# Reading a nanobody interface with a Leptospira PF13031 protein

The target is a PF13031 family protein from Leptospira, or possibly one domain of it: MSEPNYYVSAIRKNQSRARIEHLKVSAISNSIDYGTFWTRESVRNFIKQGFVFYTVYKDSTRTWRKGAHIKLYGDDFLTTDRDSTSKDNLENLPEE

Its binding site spans a helix, neighbouring strands and loops. The binder is a 123-residue nanobody that starts as: QLQLQESGPGLVKPSETLSLTCTVSGGSVLIEGYLSGWIRQPPGKGLEWIGHIDYYGNTAYNPSLENRVTISVDTSKNQFSLKLSSVTAADTAVYYCARFDPLKDSPLGFDVRGQGTLVTVSS

A model of the two together, with the target as the first chain:
């Protein structure tokens, strides 16, 4: 089982709303609320290098929970779903 | 102007620990929003991130090396270091220390790197 290196808690999309431009990233030992934004390309490059990114979400008790493994589809799109085909698909991440 | 300089032995025996130090001048070893870390390039191959440490001391290591890597920082000397245990000939490479700016769109993401130092693993 691949252990995460980083968590992603939020996104920012471009003006057309079609593409993620930035992701809010934290190291697994850091407070997720204090994550910093990385460009999409920085995240993509680190995934290509073998680093492991997971989504995280807050449950109803305001506790962070590990979500899904973020992968590349077609060497370009960020997704948690291997069936994604033409867009980023990190559903359930809030925009900040 | 920020500069990074690698130091350490150029020859390491198999099964021993590779140990390198990066000395930072012209700026702080840790800056919030940036990562300090190590890259290597084996002969005839591309650059590979080994791992990094952030301003708060949190580390992230390439999973291909994760059980063998330690990166640490000594703020009093403005240095950070790499230890790679249990080396084999496959660990022969040019090693670079580097600073990564995750807000820049650049190949491999590094902002500034040292000149590199060759480490050969050999009997």
């Amino acid at each position: 089982m691949s252990e995460p290196n980083y968590y992603v808690s939020a996104i920012r999309k471009n003006q057309s709303r079609a593409r993620i431009e930035h992701l809010k990233v934290s190291a697994i030992s850091n407070s997720i609320d204090y994550g910093t934004f990385w460009t999409r390309e920085s995240v993509r490059n680190f995934i290509k290098q073998g680093f492991v990114f997971y989504t995280v979400y807050k449950d109803s008790t305001r506790t962070w929970r590990k979500g899904a493994h973020i992968k590349l589809y077609g060497d370009d799109f960020l997704t948690t779903d291997r069936d994604s085909t033409s867009k980023d698909n990190l559903e359930n991440l809030p925009e900040e | 102007q920020l500069q990074l300089q690698e130091s350490g032995p150029g020859l390491v025996k198999p099964s021993e620990t590779l140990s390198l130090t990066c000395t930072v001048s012209g700026g702080s070893v840790l800056i919030e929003g940036y990562l300090s870390g190590w890259i290597r390039q084996p002969p005839g191959k591309g650059l590979e991130w080994i791992g990094h440490i952030d301003y708060y001391g949190n580390t992230a290591y390439n999973p291909s090396l994760e059980n063998r890597v330690t990166i640490s920082v000594d703020t009093s000397k403005n240095q950070f270091s790499l230890k790679l245990s249990s080396v084999t000939a496959a660990d022969t490479a040019v090693y670079y220390c580097a600073r990564f700016d995750p807000l820049k769109d650049s190949p491999l993401g590094f902002d500034v790197r040292g000149q590199g130092t060759l480490v050969t693993v050999s009997s």

Numbering runs sequentially along each chain, without an antibody scheme. Every structure and every effect on binding here comes from a computational prediction, and none is measured.

The target's helix presents S42, F46 and Q49, its strands Y6, A27, W38 and T39, and its loops N5, S29, N30 and F51. At the start, the nanobody's CDR1 loop meets target W38, CDR2 lies by Y6 and the A27 to N30 stretch, and CDR3 covers W38, T39 and S42. The binder's framework contributes too, resting W49 against target F46, Q49 and F51.

Variant 1. When it comes to L103Q, predicted binding gets much better. In CDR3, leucine only grazes target H22, F37 and T39, and glutamine sits just as lightly along target T36 to T39. Binder L35 and D105 gain packing, while P63 and F100 lose some. A polar amide may suit this loosely contacted spot better than a hydrophobic group, though the contacts hardly explain so large a gain. This becomes the running best.

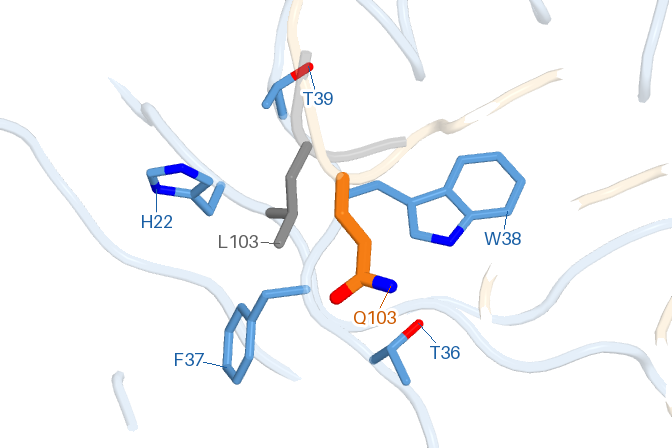
L103Q, with the old side chain gray, the new one orange, and target H22, T36, F37, W38 and T39 blue. The close-ups each come from a single predicted structure, whose polar contacts are dashed; only those that persist from model to model count as bonds in the text.

Variant 2. Predicted affinity after N58H+K104Q is essentially unchanged. In CDR2, histidine keeps asparagine's packing against target A27 and N30 and its hydrogen bond to S29, adding another to the S29 backbone. Binder position 104 bonds to target S42 through its backbone, which glutamine also supplies. Binder L47 loses a backbone bond to target Q49. Neither replacement is kept.

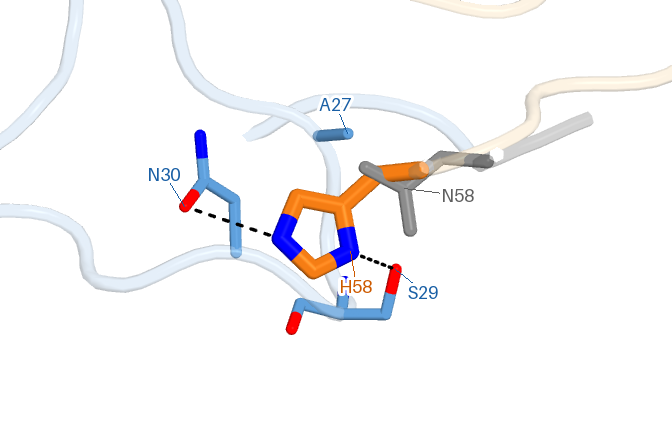
N58H beside target A27, S29 and N30.

Variant 3. Introduce Y61W and what you get is a steep decline in predicted binding. The tyrosine brushes target N5 and F51, whereas the tryptophan makes a backbone hydrogen bond to N5. Binder P63 and F100 gain packing, but L35 comes off target F46. The larger ring may disturb the fit, although the contacts give no clear cause. Tyrosine stays.

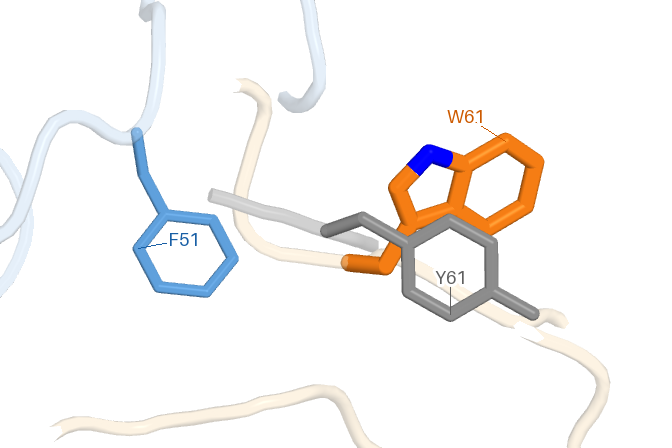
Y61W next to target F51.

Variant 4. P102I renders the binder far less potent in the prediction. This CDR3 proline rests on target W38, while its backbone hydrogen-bonds to target S42 and the backbone of T39. With isoleucine, the binder cannot be placed reliably. Proline's ring restricts the backbone, so it plausibly holds the loop in shape for those bonds. Proline is retained.

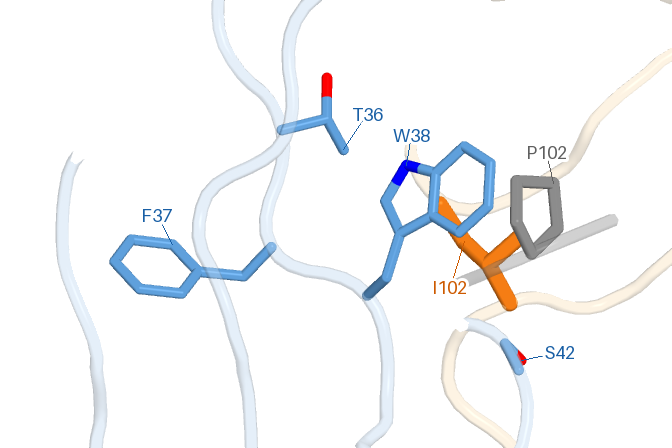
P102I with target T36, F37, W38 and S42.

Variant 5. The takeaway for P102L is that computed binding deteriorates sharply. Proline's contacts with target W38, T39 and S42 again give way to an uncertain arrangement. Leucine branches farther from the backbone than isoleucine, yet it also fares badly, suggesting that hydrophobicity alone cannot replace the ring. The running best stands.

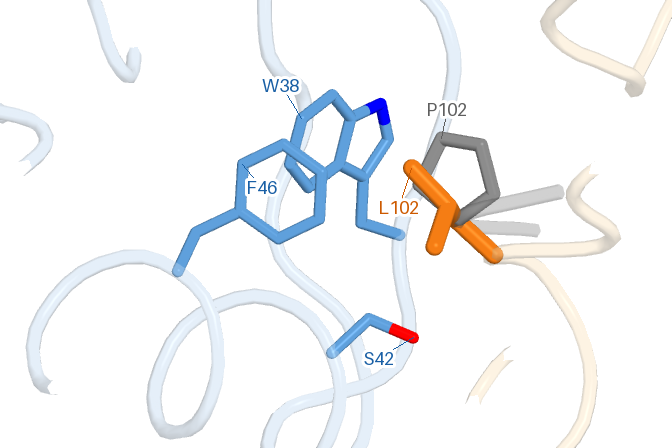
P102L with target W38, S42 and F46.

Variant 6. The Y56G variant is predicted to bind less tightly than the running best. The CDR2 tyrosine lightly touches target N30, and glycine makes no lasting contact, although binder F100 gains packing on target F46. Removing the ring may cost useful surface or loosen the loop. The replacement is dropped.

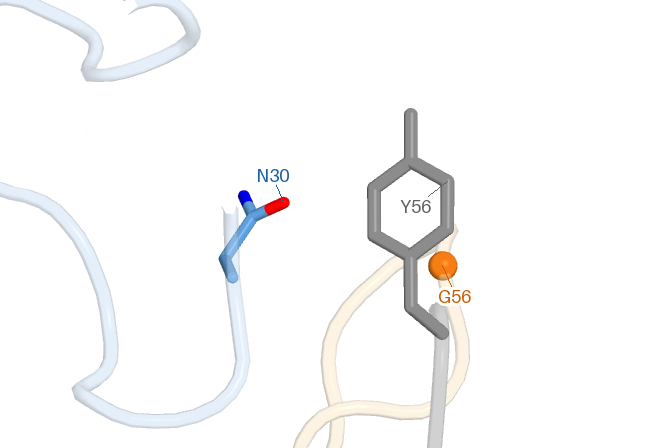
Y56G near target N30.

Variant 7. With L35E+N58R, modelled binding gets much worse. Binder L35 ordinarily lies against target W38 and F46, and N58 by target A27, S29 and N30, but this variant has no dependable placement. A charge against aromatic rings could be costly, as could arginine's bulk, and the pair cannot separate these effects. Both are discarded.

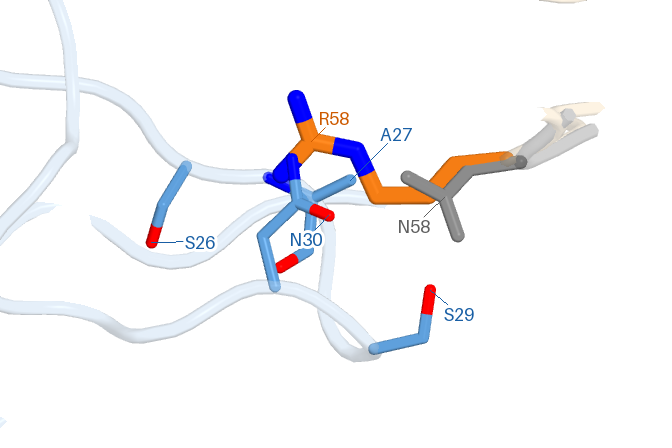
N58R laid onto the earlier design's pose, with target S26, A27, S29 and N30.

Variant 8. Expected affinity after D101L+P102A is greatly reduced. Binder D101 only skims target S42, while P102 engages target W38, T39 and S42. Afterwards, the complex is too uncertain to read. Losing proline fits the earlier declines, but replacing the charged aspartate may also matter. Neither goes forward.

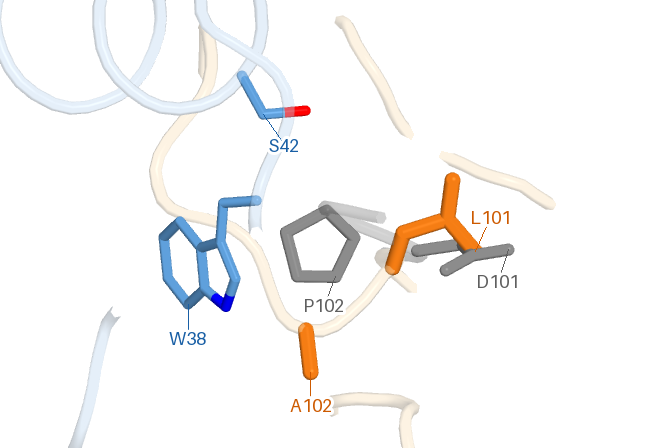
D101L+P102A laid onto the earlier design's pose, with target W38 and S42.

Variant 9. Introduce H52F+L100's predecessor replacement F100L and predicted binding improves. In CDR2, histidine hydrogen-bonds to target Y6 and lies against Y6 and F46, whereas phenylalanine settles against target F46 and F51. In CDR3, leucine packs against target F46, which the old phenylalanine only grazed. Together they may fit this aromatic patch more snugly, though neither can take the credit alone. Both join L103Q in the running best.

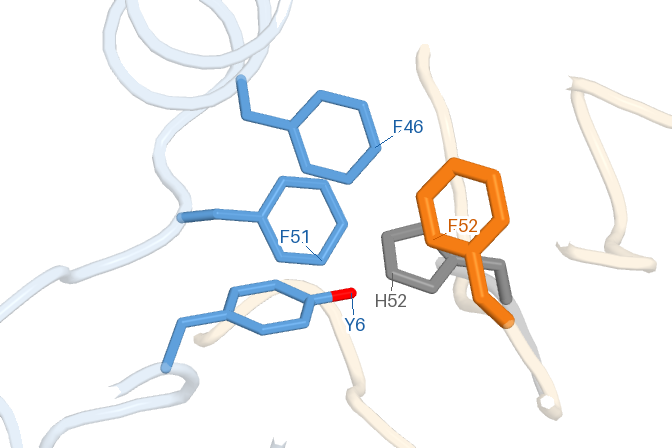
H52F among target Y6, F46 and F51.

Variant 10. L35M+Y61F leaves the binder with much lower predicted potency. Methionine keeps leucine's contact with target W38 but loses F46. Phenylalanine keeps the backbone bond that binder Y61 now makes to target N5, but lacks the hydroxyl. Either replacement could be responsible, and neither is kept.

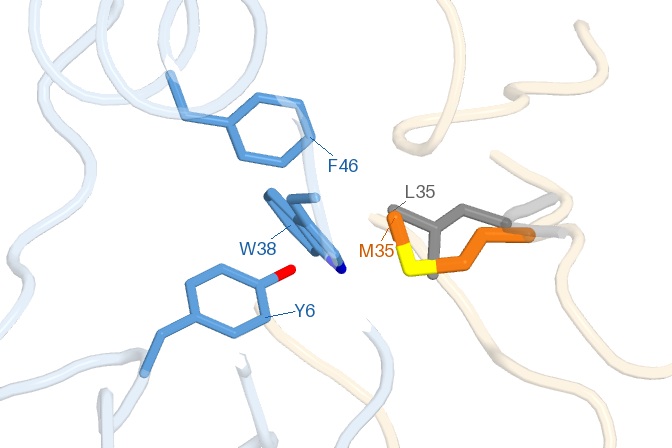
L35M with target Y6, W38 and F46.

Variant 11. For N58S+P102H, the upshot is that predicted binding deteriorates badly. In the running best, N58 hydrogen-bonds to target S29 and P102 sits on target W38. The variant yields no trustworthy pose to compare. Removing proline is the likelier cause, though serine's share is unknown. The pair is set aside.

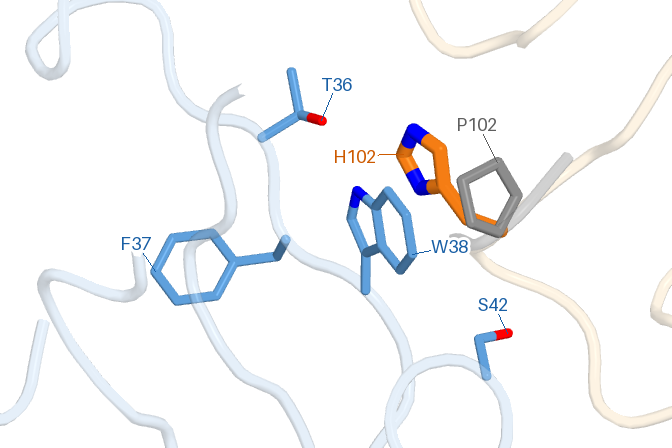
P102H beside target T36, F37, W38 and S42.

Variant 12. The modelled complex with P102M+Q103M holds far less tightly than that of the running best. Flexible methionines replace both the proline on target W38 and the glutamine along target T36 to T39, and no reliable arrangement emerges. Loop rigidity and useful polarity may be lost together. The running best is unchanged.

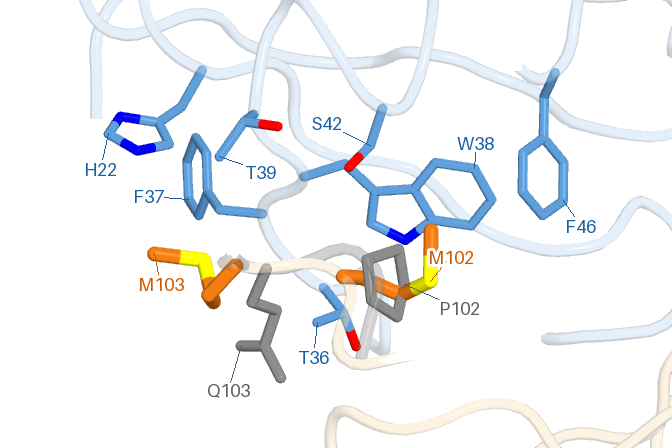
P102M+Q103M with target H22, T36, F37, W38, T39, S42 and F46.

Variant 13. When P102L is made in the design carrying F52 and L100, predicted binding gets worse. This time leucine reproduces proline's packing on target W38 and its backbone bonds to T39 and S42. However, binder K104 loses its backbone bond to target S42, and D105 its packing on target T39. Proline may therefore help position the residues after it, and it stays.

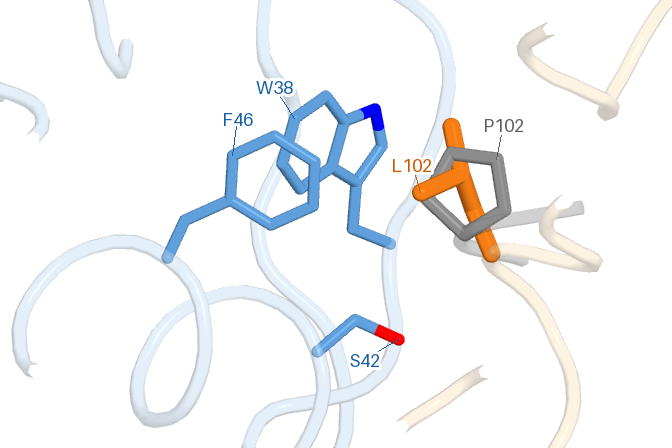
P102L alongside target W38, S42 and F46.

Variant 14. Computed affinity after A60Y is sharply reduced. The CDR2 alanine sits against target Y6. Tyrosine keeps that contact and reaches target A27, but binder N58 loses its bond to target S29 and its packing on N30. The big ring probably crowds a space suited to a methyl group. Alanine remains.

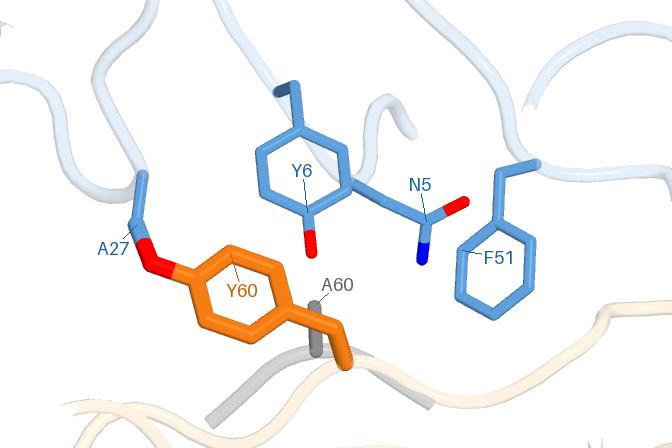
A60Y amid target N5, Y6, A27 and F51.

Variant 15. Introduce L35I+Y56N and the result is a decline in predicted binding. Isoleucine keeps leucine's contact with target F46 but loses W38, while asparagine brushes target N30 much as tyrosine does. This pair alone cannot show which replacement is costly, and neither is carried forward.

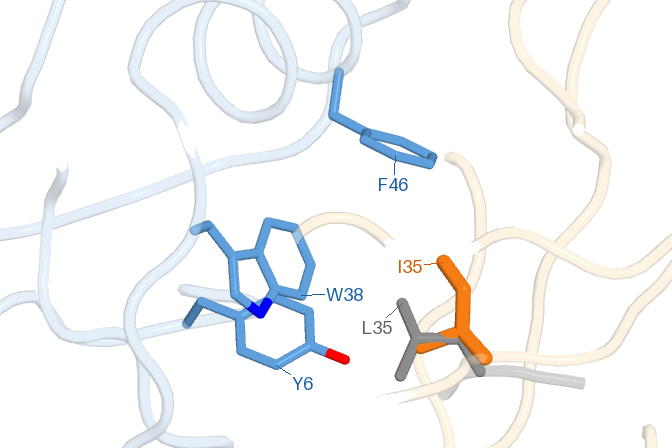
L35I with target Y6, W38 and F46.

Variant 16. L100I makes the binder neither more nor less potent in the prediction. Both side chains lie against target F46, and binder W49 adds a contact with target N45. The position seems to accept either branching pattern in a hydrophobic group of this size. Leucine stays.

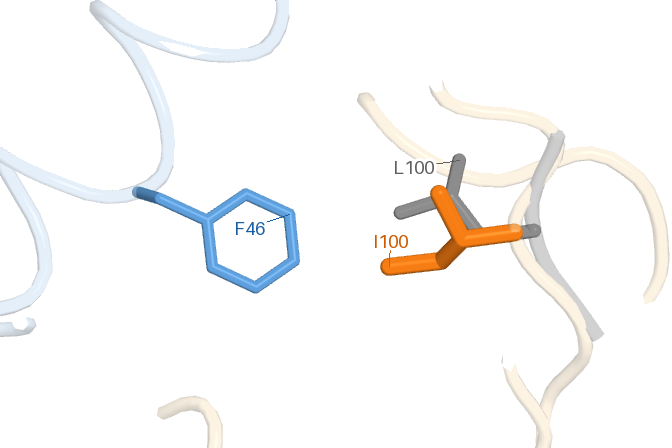
L100I next to target F46.

Variant 17. The takeaway for N58A is that predicted binding improves. Asparagine packs against target A27, S29 and N30 and hydrogen-bonds to S29, whereas alanine only skims them. In exchange, binder D54 gains a hydrogen bond to target N30, and Y56 settles against target N30 and Y34. The smaller side chain may let its CDR2 neighbours approach more closely. N58A enters the running best.

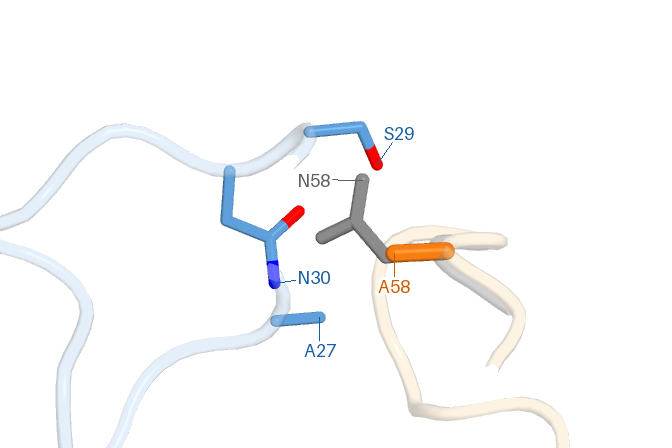
N58A beside target A27, S29 and N30.

Variant 18. The L35I variant is expected to bind about as tightly as the running best. Isoleucine again keeps target F46 and gives up W38, so the latter contact appears dispensable here. That points to Y56N as the cost in variant 15, although N58A has since changed the background. Leucine is retained.

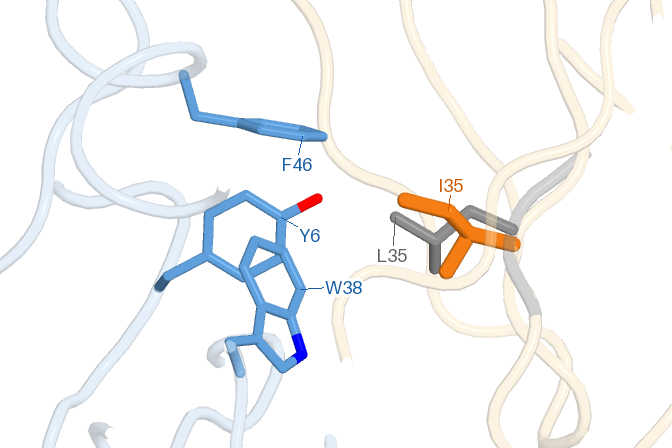
L35I alongside target Y6, W38 and F46.

The best design overall carries H52F+N58A+F100L+L103Q and is predicted to bind far better than the start: QLQLQESGPGLVKPSETLSLTCTVSGGSVLIEGYLSGWIRQPPGKGLEWIGFIDYYGATAYNPSLENRVTISVDTSKNQFSLKLSSVTAADTAVYYCARLDPQKDSPLGFDVRGQGTLVTVSS

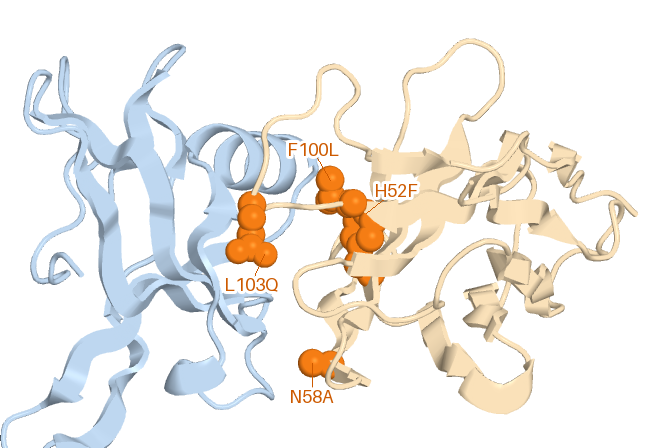
The whole final complex, with the target pale blue, the binder pale orange, and side chains that differ from the start as orange spheres.

The predictions favor a binder that covers target F46 and F51 with hydrophobic side chains. Binder W49 and F52 touch both, while leucine or isoleucine at binder positions 35 and 100 meets F46. The evidence for F52 and L100 comes as a pair. Around this core, binder L47, W49 and N62 hydrogen-bond with target Q49.

In CDR3, they favor proline at 102, resting on target W38 with its backbone bonded to T39 and S42, followed by polar glutamine at 103. In CDR2, they favor small alanines at 58 and 60 and tyrosines at 56 and 61, with binder D54 and Y56 engaging target N30.

They weigh against replacing binder P102, enlarging A60 or Y61, or stripping the ring from Y56, and, less certainly, against charges at 35 and 58. On this surface, an added contact does not guarantee better predicted binding, and a small side chain that leaves room for its neighbours can serve better than one with a hydrogen bond of its own.